Client: My target is 4a-hydroxytetrahydrobiopterin dehydratase from a flowering plant (Mesangiospermae), possibly one domain of it. The site is mostly helical, mixing hydrophobic side chains with acidic residues and lysines. The binder is a nanobody.

Target sequence: MTEESANELISKVDGWTLVNEGGTSKIKRSWKVKSFTKGLEMFQLIADIAEAEGHHPDLHLVGWNNVTVEIWTHAAGGLTENDFILAAKINDLDLHHLLRKKVTA

Starting nanobody: QLQLVESGGGLVQPGGSLRLSCEASGFTLRNYYNGWYRQAPGKQRELVAFILRKGTTFYADSVKGRFTISRDNAKNTVYLQMNSLRPEDTAIYYCAAEAPGYNPGLTYWGKGTPVTVSS

In silico complex, binder last:
């Protein structure tokens, strides 16, 4: 996938960022969950989508409530349209009950 | 009975246009992700265009700028407008409706509509 195509597609998936790690282009997004077990619930919802798609992200739960999801395509050595579609399907999940909310005055 | 029915395929010359339709019965398309896929002989089925419940669209690189996916919720129908057709677009085109959220993996497929682009 060209850099131009990736830059266009990232604008379609709110909250995801393009990163390059060791020459591999990926997209990632992070959330803060209410608890460790809510992070595991989030992973189960994401896993269900990933299994149905046959496309599996990297899932990170660090510091008990910090979730990061990374998506890329191993066979391509980088990004494909399917990475962005998986990100968009994750964004369409109703995650509000799992996430920490900040109430700002 | 839940089904998707594609129509609008056919034989067309290079540079021509076709509009595919996919009508759902027995369920409401707006509650699903909707997509068009295609499969050429001897090849794997590939994504062509995809539309989220919110209306955000995605396209394969090979069709960007030429194809447009849209949905008419009142008619329970998803469309694929195909312009500037090329011989490499020849395939059977399938409509899909994918369940979001708590029913992952539940996908309804149409039986396909063939498209041939040939001089």
């Amino acid at each position: 996938m060209t850099e131009e195509s990736a830059n266009e597609l990232i604008s379609k998936v709110d909250g995801w960022t393009l990163v390059n790690e060791g020459g591999t282009s990926k997209i990632k997004r992070s959330w803060k969950v209410k608890s460790f077990t809510k992070g595991l619930e989030m992973f189960q919802l994401i896993a269900d989508i990933a299994e149905a798609e046959g496309h599996h992200p990297d899932l990170h739960l660090v510091g008990w409530n910090n979730v990061t999801v990374e998506i890329w395509t191993h066979a391509a050595g980088g990004l494909t349209e399917n990475d962005f579609i998986l990100a968009a399907k994750i964004n369409d999940l109703d995650l509000h009950h799992l996430l920490r909310k900040k109430v700002t005055a | 009975q839940l089904q998707l029915v594609e129509s609008g395929g056919g034989l067309v010359q290079p540079g021509g246009s076709l509009r595919l339709s996919c009508e759902a019965s027995g369920f409401t398309l707006r509650n699903y992700y909707n997509g068009w896929y295609r499969q050429a002989p001897g090849k794997q089925r590939e994504l062509v265009a995809f539309i989220l419940r919110k209306g955000t669209t995605f396209y394969a690189d090979s069709v960007k700028g030429r194809f447009t996916i849209s949905r008419d919720n009142a008619k329970n129908t998803v469309y694929l407008q195909m312009n500037s057709l090329r011989p490499e677009d020849t395939a059977i085109y399938y409509c899909a409706a994918e369940a979001p959220g708590y029913n992952p993996g539940l996908t309804y497929w149409g039986k396909g509509t063939p498209v041939t682009v040939s001089s």

How do they meet?

Consultant: The structures and binding effects are a model's plausible guesses, not measurements. Numbering runs sequentially along each chain, without an antibody scheme. The binder's CDR2 loop covers target Lys12, Phe84, Ile85 and Ala88. Tyr33 in CDR1 meets target Lys89 and Asp92, while CDR3 reaches target Asp48 and Ile49. Each variant mutates the binder and is compared with the parent, the best design so far.

Client: What does p.Phe50Leu/p.Gly101Tyr/p.Asn103Tyr do?

Consultant: It gives a predicted gain and becomes the parent. In CDR3, Gly101 only grazes target Leu93, whereas tyrosine lies against target Ile49, Asp92 and Leu93. Leu50 in CDR2 keeps target Ile85 but gives up Lys89, and binder position 103 makes no lasting contact either way. Framework Lys64 gains a salt bridge to target Glu81. The ring at 101 may help by covering hydrophobic surface, but no mutation is isolated.

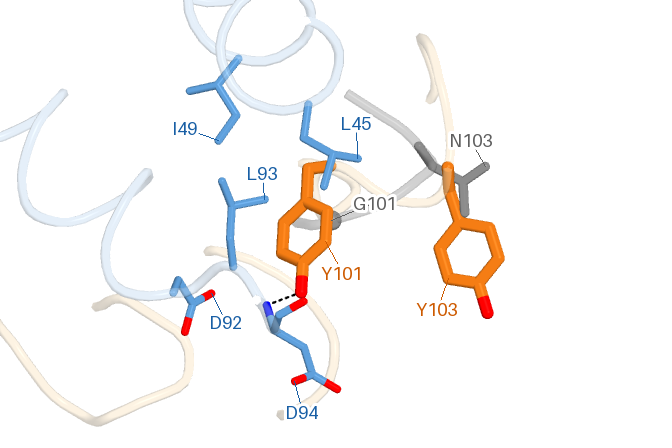
The p.Gly101Tyr/p.Asn103Tyr mutations, with old side chains gray, new ones orange, and target residues including Ile49, Asp92 and Leu93 blue. Each close-up shows one of several predicted models, with close polar atoms joined by dashes; some don't hold up in repeat predictions, and the text doesn't count them.

Client: And p.Arg53Lys/p.Tyr102Asp?

Consultant: This is predicted to be neutral, so the parent stays. Arg53 in CDR2 forms a salt bridge and a hydrogen bond with target Asp92, which lysine hardly reaches, and binder Tyr33 also loses its bond there. Asp102 in CDR3 only brushes target Asp48. The contacts do not explain why these losses cost so little.

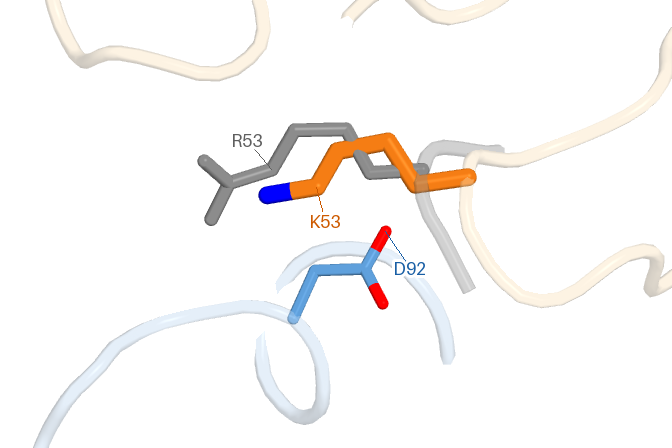
The p.Arg53Lys mutation beside target Asp92.

Client: What about p.Thr28Leu/p.Leu50Phe/p.Tyr101Gly?

Consultant: It is a predicted loss and is dropped. Phe50 regains target Lys89, but Gly101 surrenders the packing against target Ile49, Asp92 and Leu93. Position 28 in CDR1 stays off the interface, which suggests that the parent's Leu50, Tyr101 or both are useful.

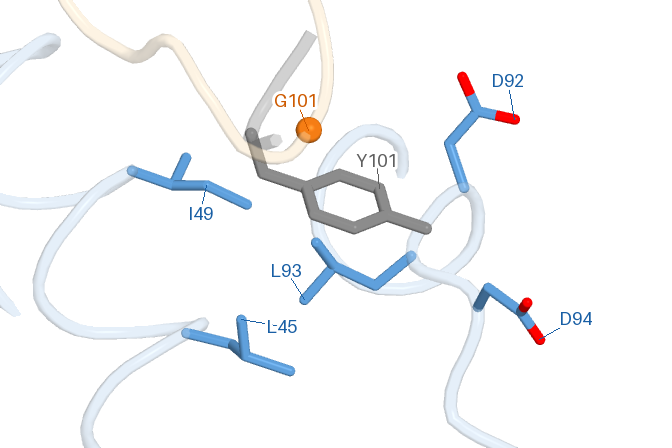
The p.Tyr101Gly mutation near target Ile49, Asp92 and Leu93.

Client: How does p.Tyr33Asn/p.Thr57Ser/p.Tyr101Thr fare?

Consultant: The prediction is essentially unchanged, and the parent remains. Ser57 in CDR2 keeps the bond to target Lys12, as expected for one made through the binder's backbone. Asn33 and Thr101 lose nearly all the tyrosines' contacts, yet without an evident penalty. That is unexplained, and it cautions against calling Tyr101 essential.

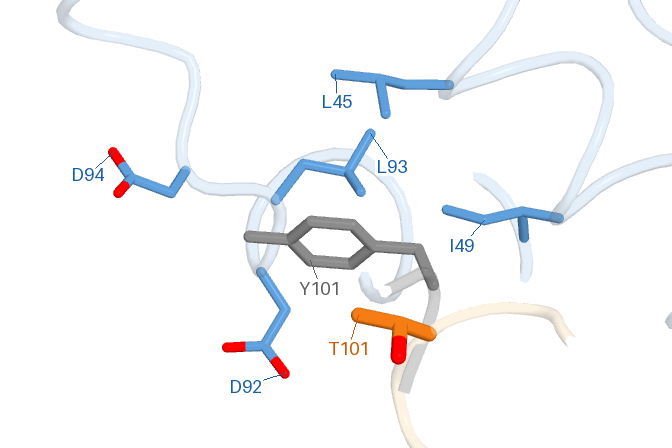
The p.Tyr101Thr mutation with target Ile49, Asp92 and Leu93.

Client: What happens with p.Thr56Gln/p.Glu98Met?

Consultant: A large predicted loss rules it out. In the parent, Thr56 in CDR2 rests against target Lys12, and Glu98 in CDR3 pairs with target Lys89, despite lying near target Glu53. The variant cannot be placed reliably, so its contacts are unknown. Losing the charge pair is one possible cause, though Gln56 may contribute.

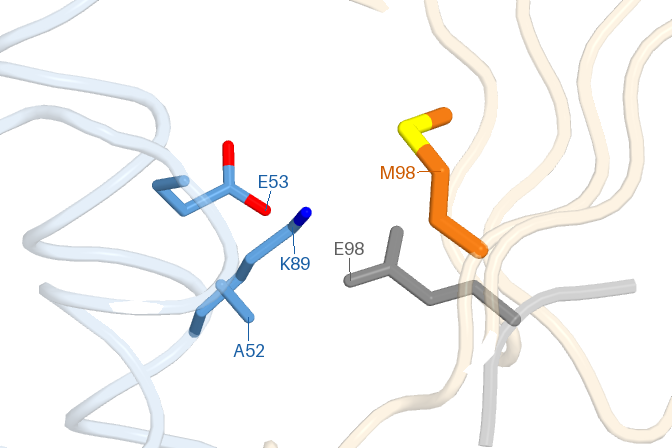
The p.Glu98Met mutation with target Ala52, Glu53 and Lys89.

Client: And p.Gly105Lys?

Consultant: This mutation is predicted to be beneficial and is carried forward. Glycine at this CDR3 position has no stable contact, while lysine lies against target Ala52 and forms a salt bridge with target Glu53. Binder Tyr103 also picks up target Glu51. A positive charge probably suits this acidic stretch enough to offset its nearness to target Lys89 and the lost bond from binder Tyr33 to target Asp92.

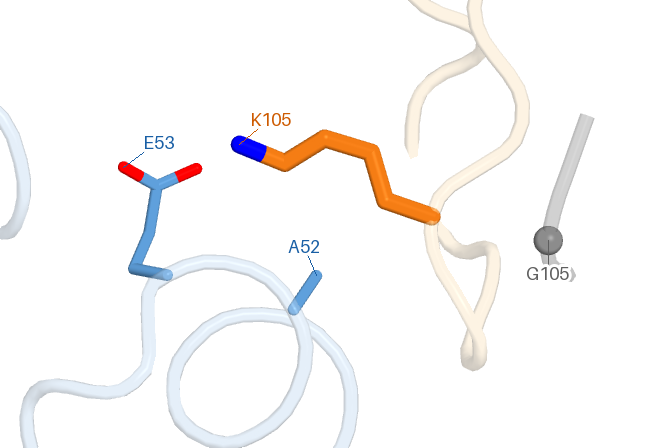
The p.Gly105Lys mutation beside target Ala52 and Glu53.

Client: What does p.Glu98Tyr do?

Consultant: It is predicted to be strongly deleterious and is discarded. Tyrosine cannot reproduce glutamate's salt bridge to target Lys89, and no trustworthy pose emerges. Here the effect belongs to binder position 98 alone, although lost charge and added bulk could both matter.

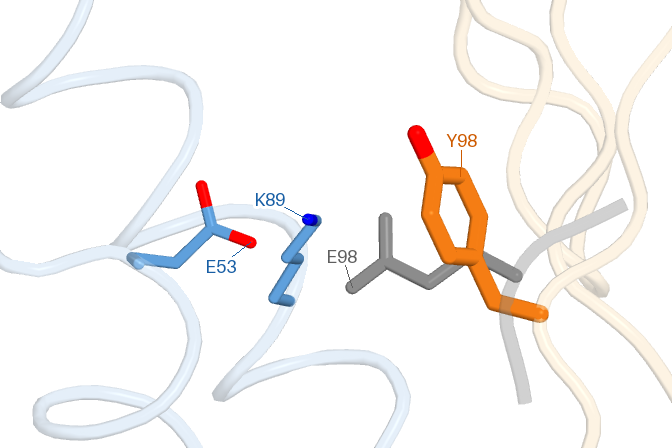
The p.Glu98Tyr mutation with target Glu53 and Lys89.

Client: How about p.Arg53Lys/p.Phe58Tyr?

Consultant: The predicted loss is large, so the parent stays. Phe58 in CDR2 sits among target Leu9, Phe84, Ile85 and Ala88, of which tyrosine keeps only Leu9 and Ile85. Lys53 still contacts target Asp92, but without the salt bridge. Since Lys53 is tolerated in an earlier combination, I suspect the hydroxyl at 58 suits this hydrophobic patch poorly.

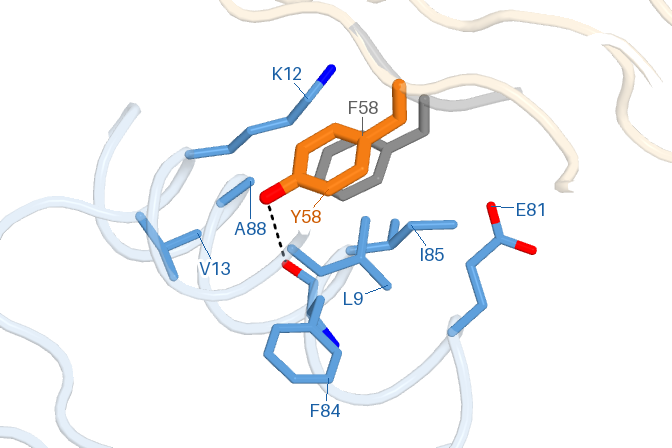
The p.Phe58Tyr mutation among target Leu9, Phe84, Ile85 and Ala88.

Client: And p.Leu52Thr?

Consultant: That brings a predicted loss and is not kept. Leu52 in CDR2 presses against target Ala88 and Lys89, whereas threonine only skims target Ala88 and Asp92. The shorter, more polar side chain probably fills the space less well in this parent.

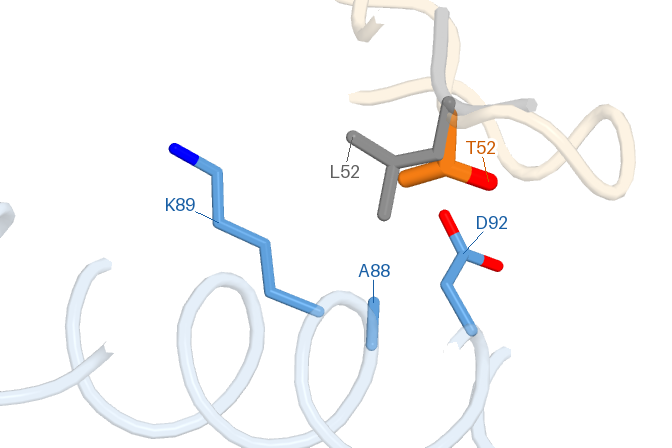
The p.Leu52Thr mutation near target Ala88, Lys89 and Asp92.

Client: What comes of p.Tyr33Gln/p.Glu98Trp/p.Lys105Val?

Consultant: The variant is predicted to be deleterious and is set aside. Trp98 has no settled contact and Val105 meets target Asp48, so the salt bridges to target Lys89 and Glu53 both vanish. Gln33 keeps target Lys89 and bonds to Asp92. The missing charge pairs are a plausible cause, though this variant retains a pose without Glu98.

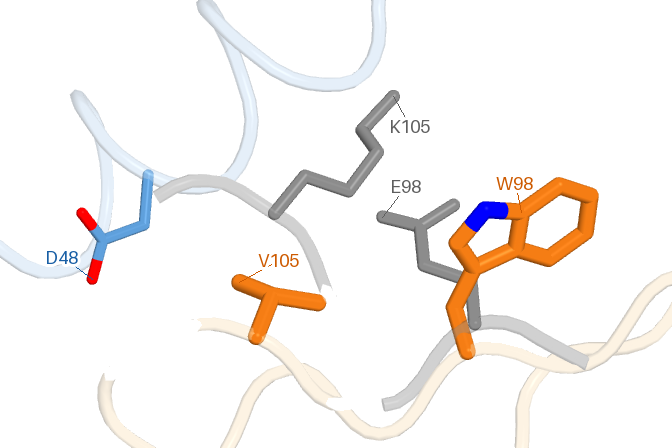
The p.Glu98Trp/p.Lys105Val mutations near target Asp48, with the old binder laid onto the new pose.

Client: What about p.Leu50Tyr?

Consultant: A loss is predicted, so leucine stays. In this parent it touches target Ile85 and Lys89 only lightly, while tyrosine packs against Lys89 and hydrogen bonds to it. The added contacts do not explain the result; an aromatic ring may simply fit less comfortably here.

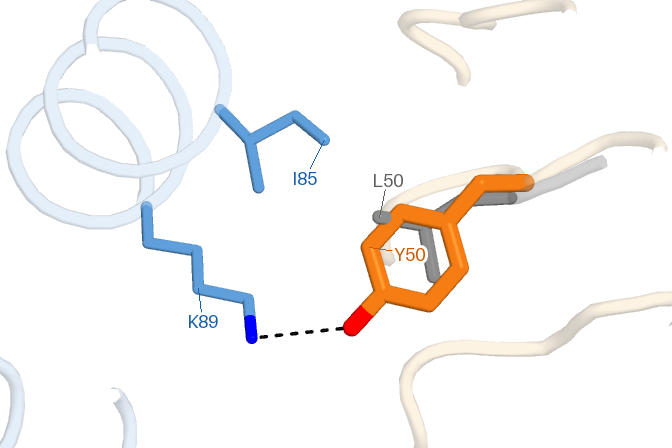
The p.Leu50Tyr mutation beside target Ile85 and Lys89.

Client: How does p.Arg53Ile/p.Thr56Val fare?

Consultant: It yields a predicted gain and becomes the parent. Ile53 gives up the salt bridge to target Asp92 but still packs there, bonding through its own backbone. Val56, like threonine, lies against target Lys12, and may better suit that lysine's hydrocarbon stem. Binder Lys105 is also no longer close to target Lys89. Either mutation could be responsible.

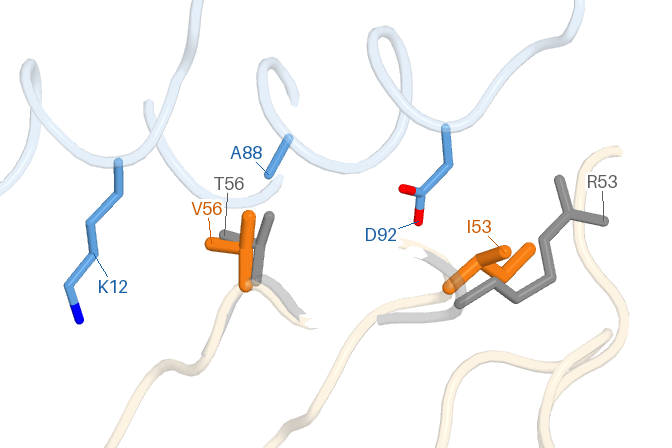
The p.Arg53Ile/p.Thr56Val mutations with target Lys12, Ala88 and Asp92.

Client: And p.Lys54Tyr?

Consultant: This is a large predicted loss, and lysine is retained. Lys54 in CDR2 lies along target Asn91 and Asp92, bonding to the backbone of the former and through its own backbone to the latter. Tyrosine keeps only the packing against Asp92. A flexible, positive side chain seems better matched to this helix end.

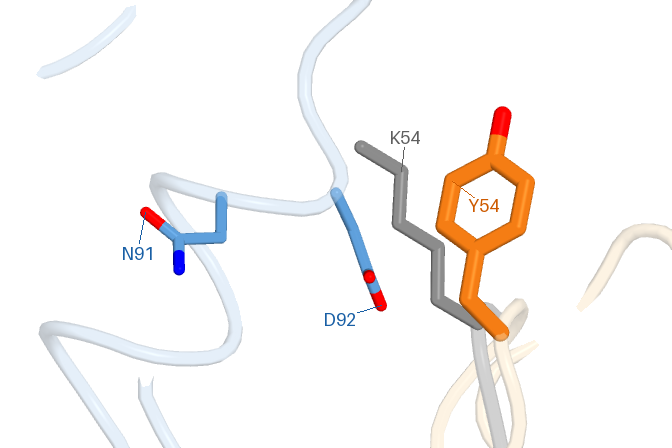
The p.Lys54Tyr mutation beside target Asn91 and Asp92.

Client: What does p.Arg30Ser/p.Tyr102Arg do?

Consultant: The pair is predicted to be beneficial, and both are carried forward. Position 30 in CDR1 makes no steady contact, and Arg102, like tyrosine, only grazes target Asp48 and Ala52. Binder Tyr101 gains packing against target Asp92. Arginine may complement the acidic surface nearby, but direct contacts explain little.

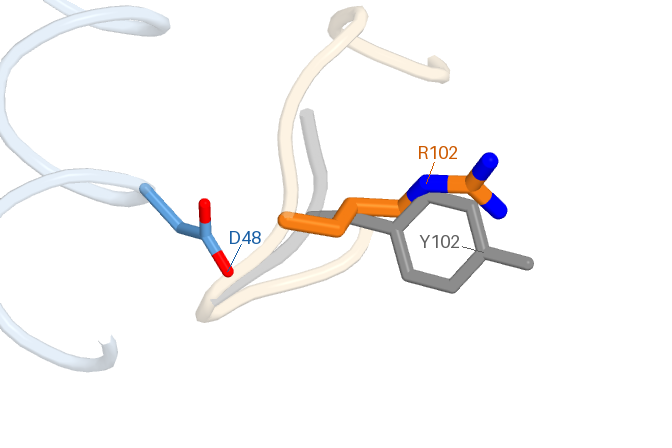
The p.Tyr102Arg mutation near target Asp48.

Client: What about p.Leu52Thr on this parent?

Consultant: Here it is predicted to be neutral, and leucine stays. Threonine again trades packing against target Ala88 and Lys89 for glancing contacts, but binder Val56 now reaches Ala88. That may compensate, illustrating how a mutation's cost can depend on its neighbours.

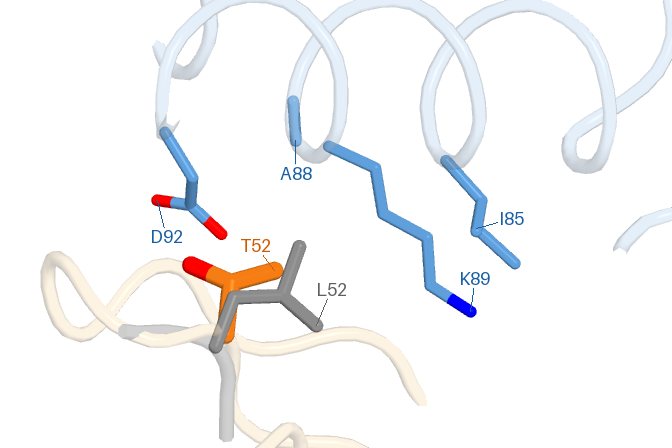
The p.Leu52Thr mutation with target Ile85, Ala88, Lys89 and Asp92.

Client: And p.Tyr33Ala?

Consultant: It is rejected with a large predicted loss. Alanine loses tyrosine's contact with target Lys89, and binder Ile53 and Lys54 both lose their backbone bonds to target Asp92, although binder Lys105 regains its salt bridge. Tyr33 may help seat CDR2. Asparagine is tolerated in an earlier combination, however, so the ring may not always be needed.

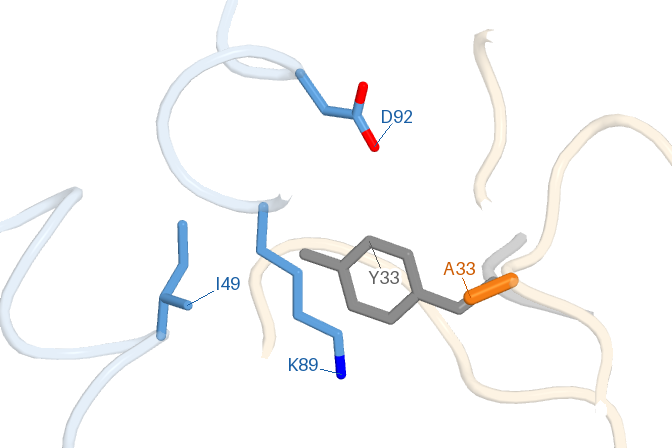
The p.Tyr33Ala mutation near target Ile49, Lys89 and Asp92.

Client: How about p.Phe58Asn?

Consultant: That is predicted to be strongly deleterious, leaving the parent in place. Phenylalanine contacts target Leu9, Glu81, Phe84, Ile85 and Ala88, while asparagine keeps just Ile85. Binder Val56 and Thr57 also let go of target Lys12. A small polar amide is presumably a poor cover for this largely hydrophobic patch.

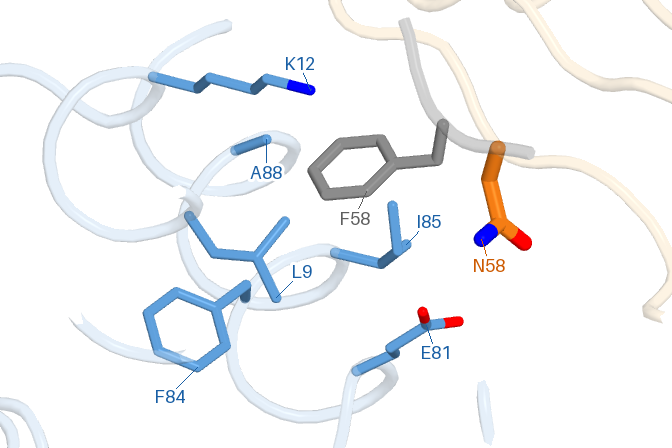
The p.Phe58Asn mutation among target Leu9, Lys12, Phe84, Ile85 and Ala88.

Client: What happens with p.Leu52Thr/p.Tyr59Asn/p.Ala99Gly?

Consultant: A large loss is predicted, and none is kept. Thr52 again loosens the contact with target Ala88 and Lys89. Position 59 in CDR2 still just brushes target Glu81, and position 99 in CDR3 has no stable partner. Binder Ile53 and Lys54 lose their backbone bonds to target Asp92, and new polar contacts from binder Tyr33 and Lys54 apparently fail to compensate.

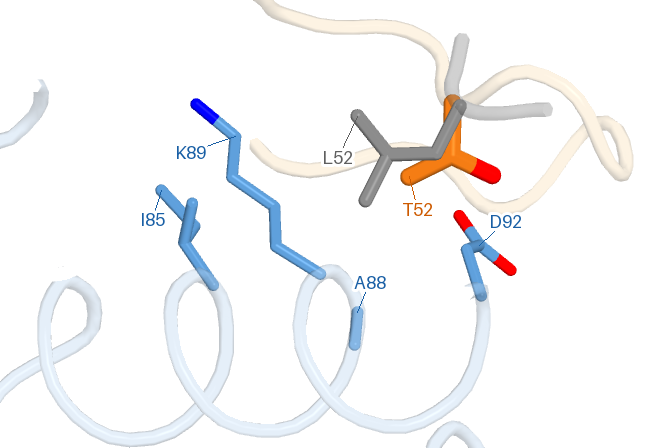
The p.Leu52Thr mutation beside target Ile85, Ala88, Lys89 and Asp92.

Client: And p.Tyr59Asn/p.Ala99Gly alone?

Consultant: This is also a predicted loss, though a smaller one, and the parent stays. Contacts at both positions are unchanged, so the cause may lie in loop shape or flexibility. The comparison suggests that Thr52, neutral alone on this parent, becomes costly alongside these mutations.

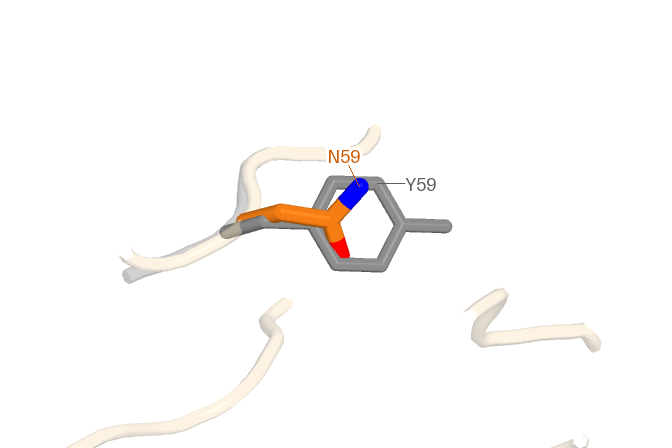
The p.Tyr59Asn mutation, with no target residue close enough to be drawn.

Client: Which design comes out best overall?

Consultant: The one carrying p.Arg30Ser/p.Phe50Leu/p.Arg53Ile/p.Thr56Val/p.Gly101Tyr/p.Tyr102Arg/p.Asn103Tyr/p.Gly105Lys. It shows a large predicted gain over the start, with a confidently modelled interface.

Final nanobody: QLQLVESGGGLVQPGGSLRLSCEASGFTLSNYYNGWYRQAPGKQRELVALILIKGVTFYADSVKGRFTISRDNAKNTVYLQMNSLRPEDTAIYYCAAEAPYRYPKLTYWGKGTPVTVSS

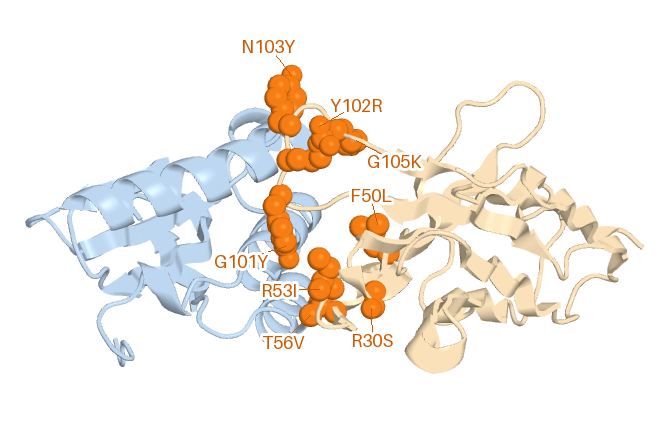
The whole final complex, with the target pale blue, the binder pale orange, and side chains that differ from the start as orange spheres.

Client: So what does this target want from a binder?

Consultant: The predictions favor a largely hydrophobic CDR2 face: Phe58 on target Leu9, Phe84, Ile85 and Ala88, with leucines at binder positions 50 and 52. Binder Ile53 and Val56 are favored as a pair. Backbone hydrogen bonds flank this face, from binder Thr57 to target Lys12 and from binder Ile53 and Lys54 to target Asp92, with binder Tyr33 resting on target Lys89.

In CDR3, they favor glutamate at 98, although its salt bridge is absent from the final model, and lysine at 105, beside target Ala52 and Glu53. Binder Tyr101 and Tyr103 extend the packing across target Asp48, Ile49, Glu51 and Leu93, but their individual worth is unresolved, as is that of binder Arg102.

The predictions disfavor polar groups at binder position 58, bulky uncharged residues at 98, tyrosine at 50 or 54, alanine at 33, and Asn59 together with Gly99. Threonine at 52 is at best neutral.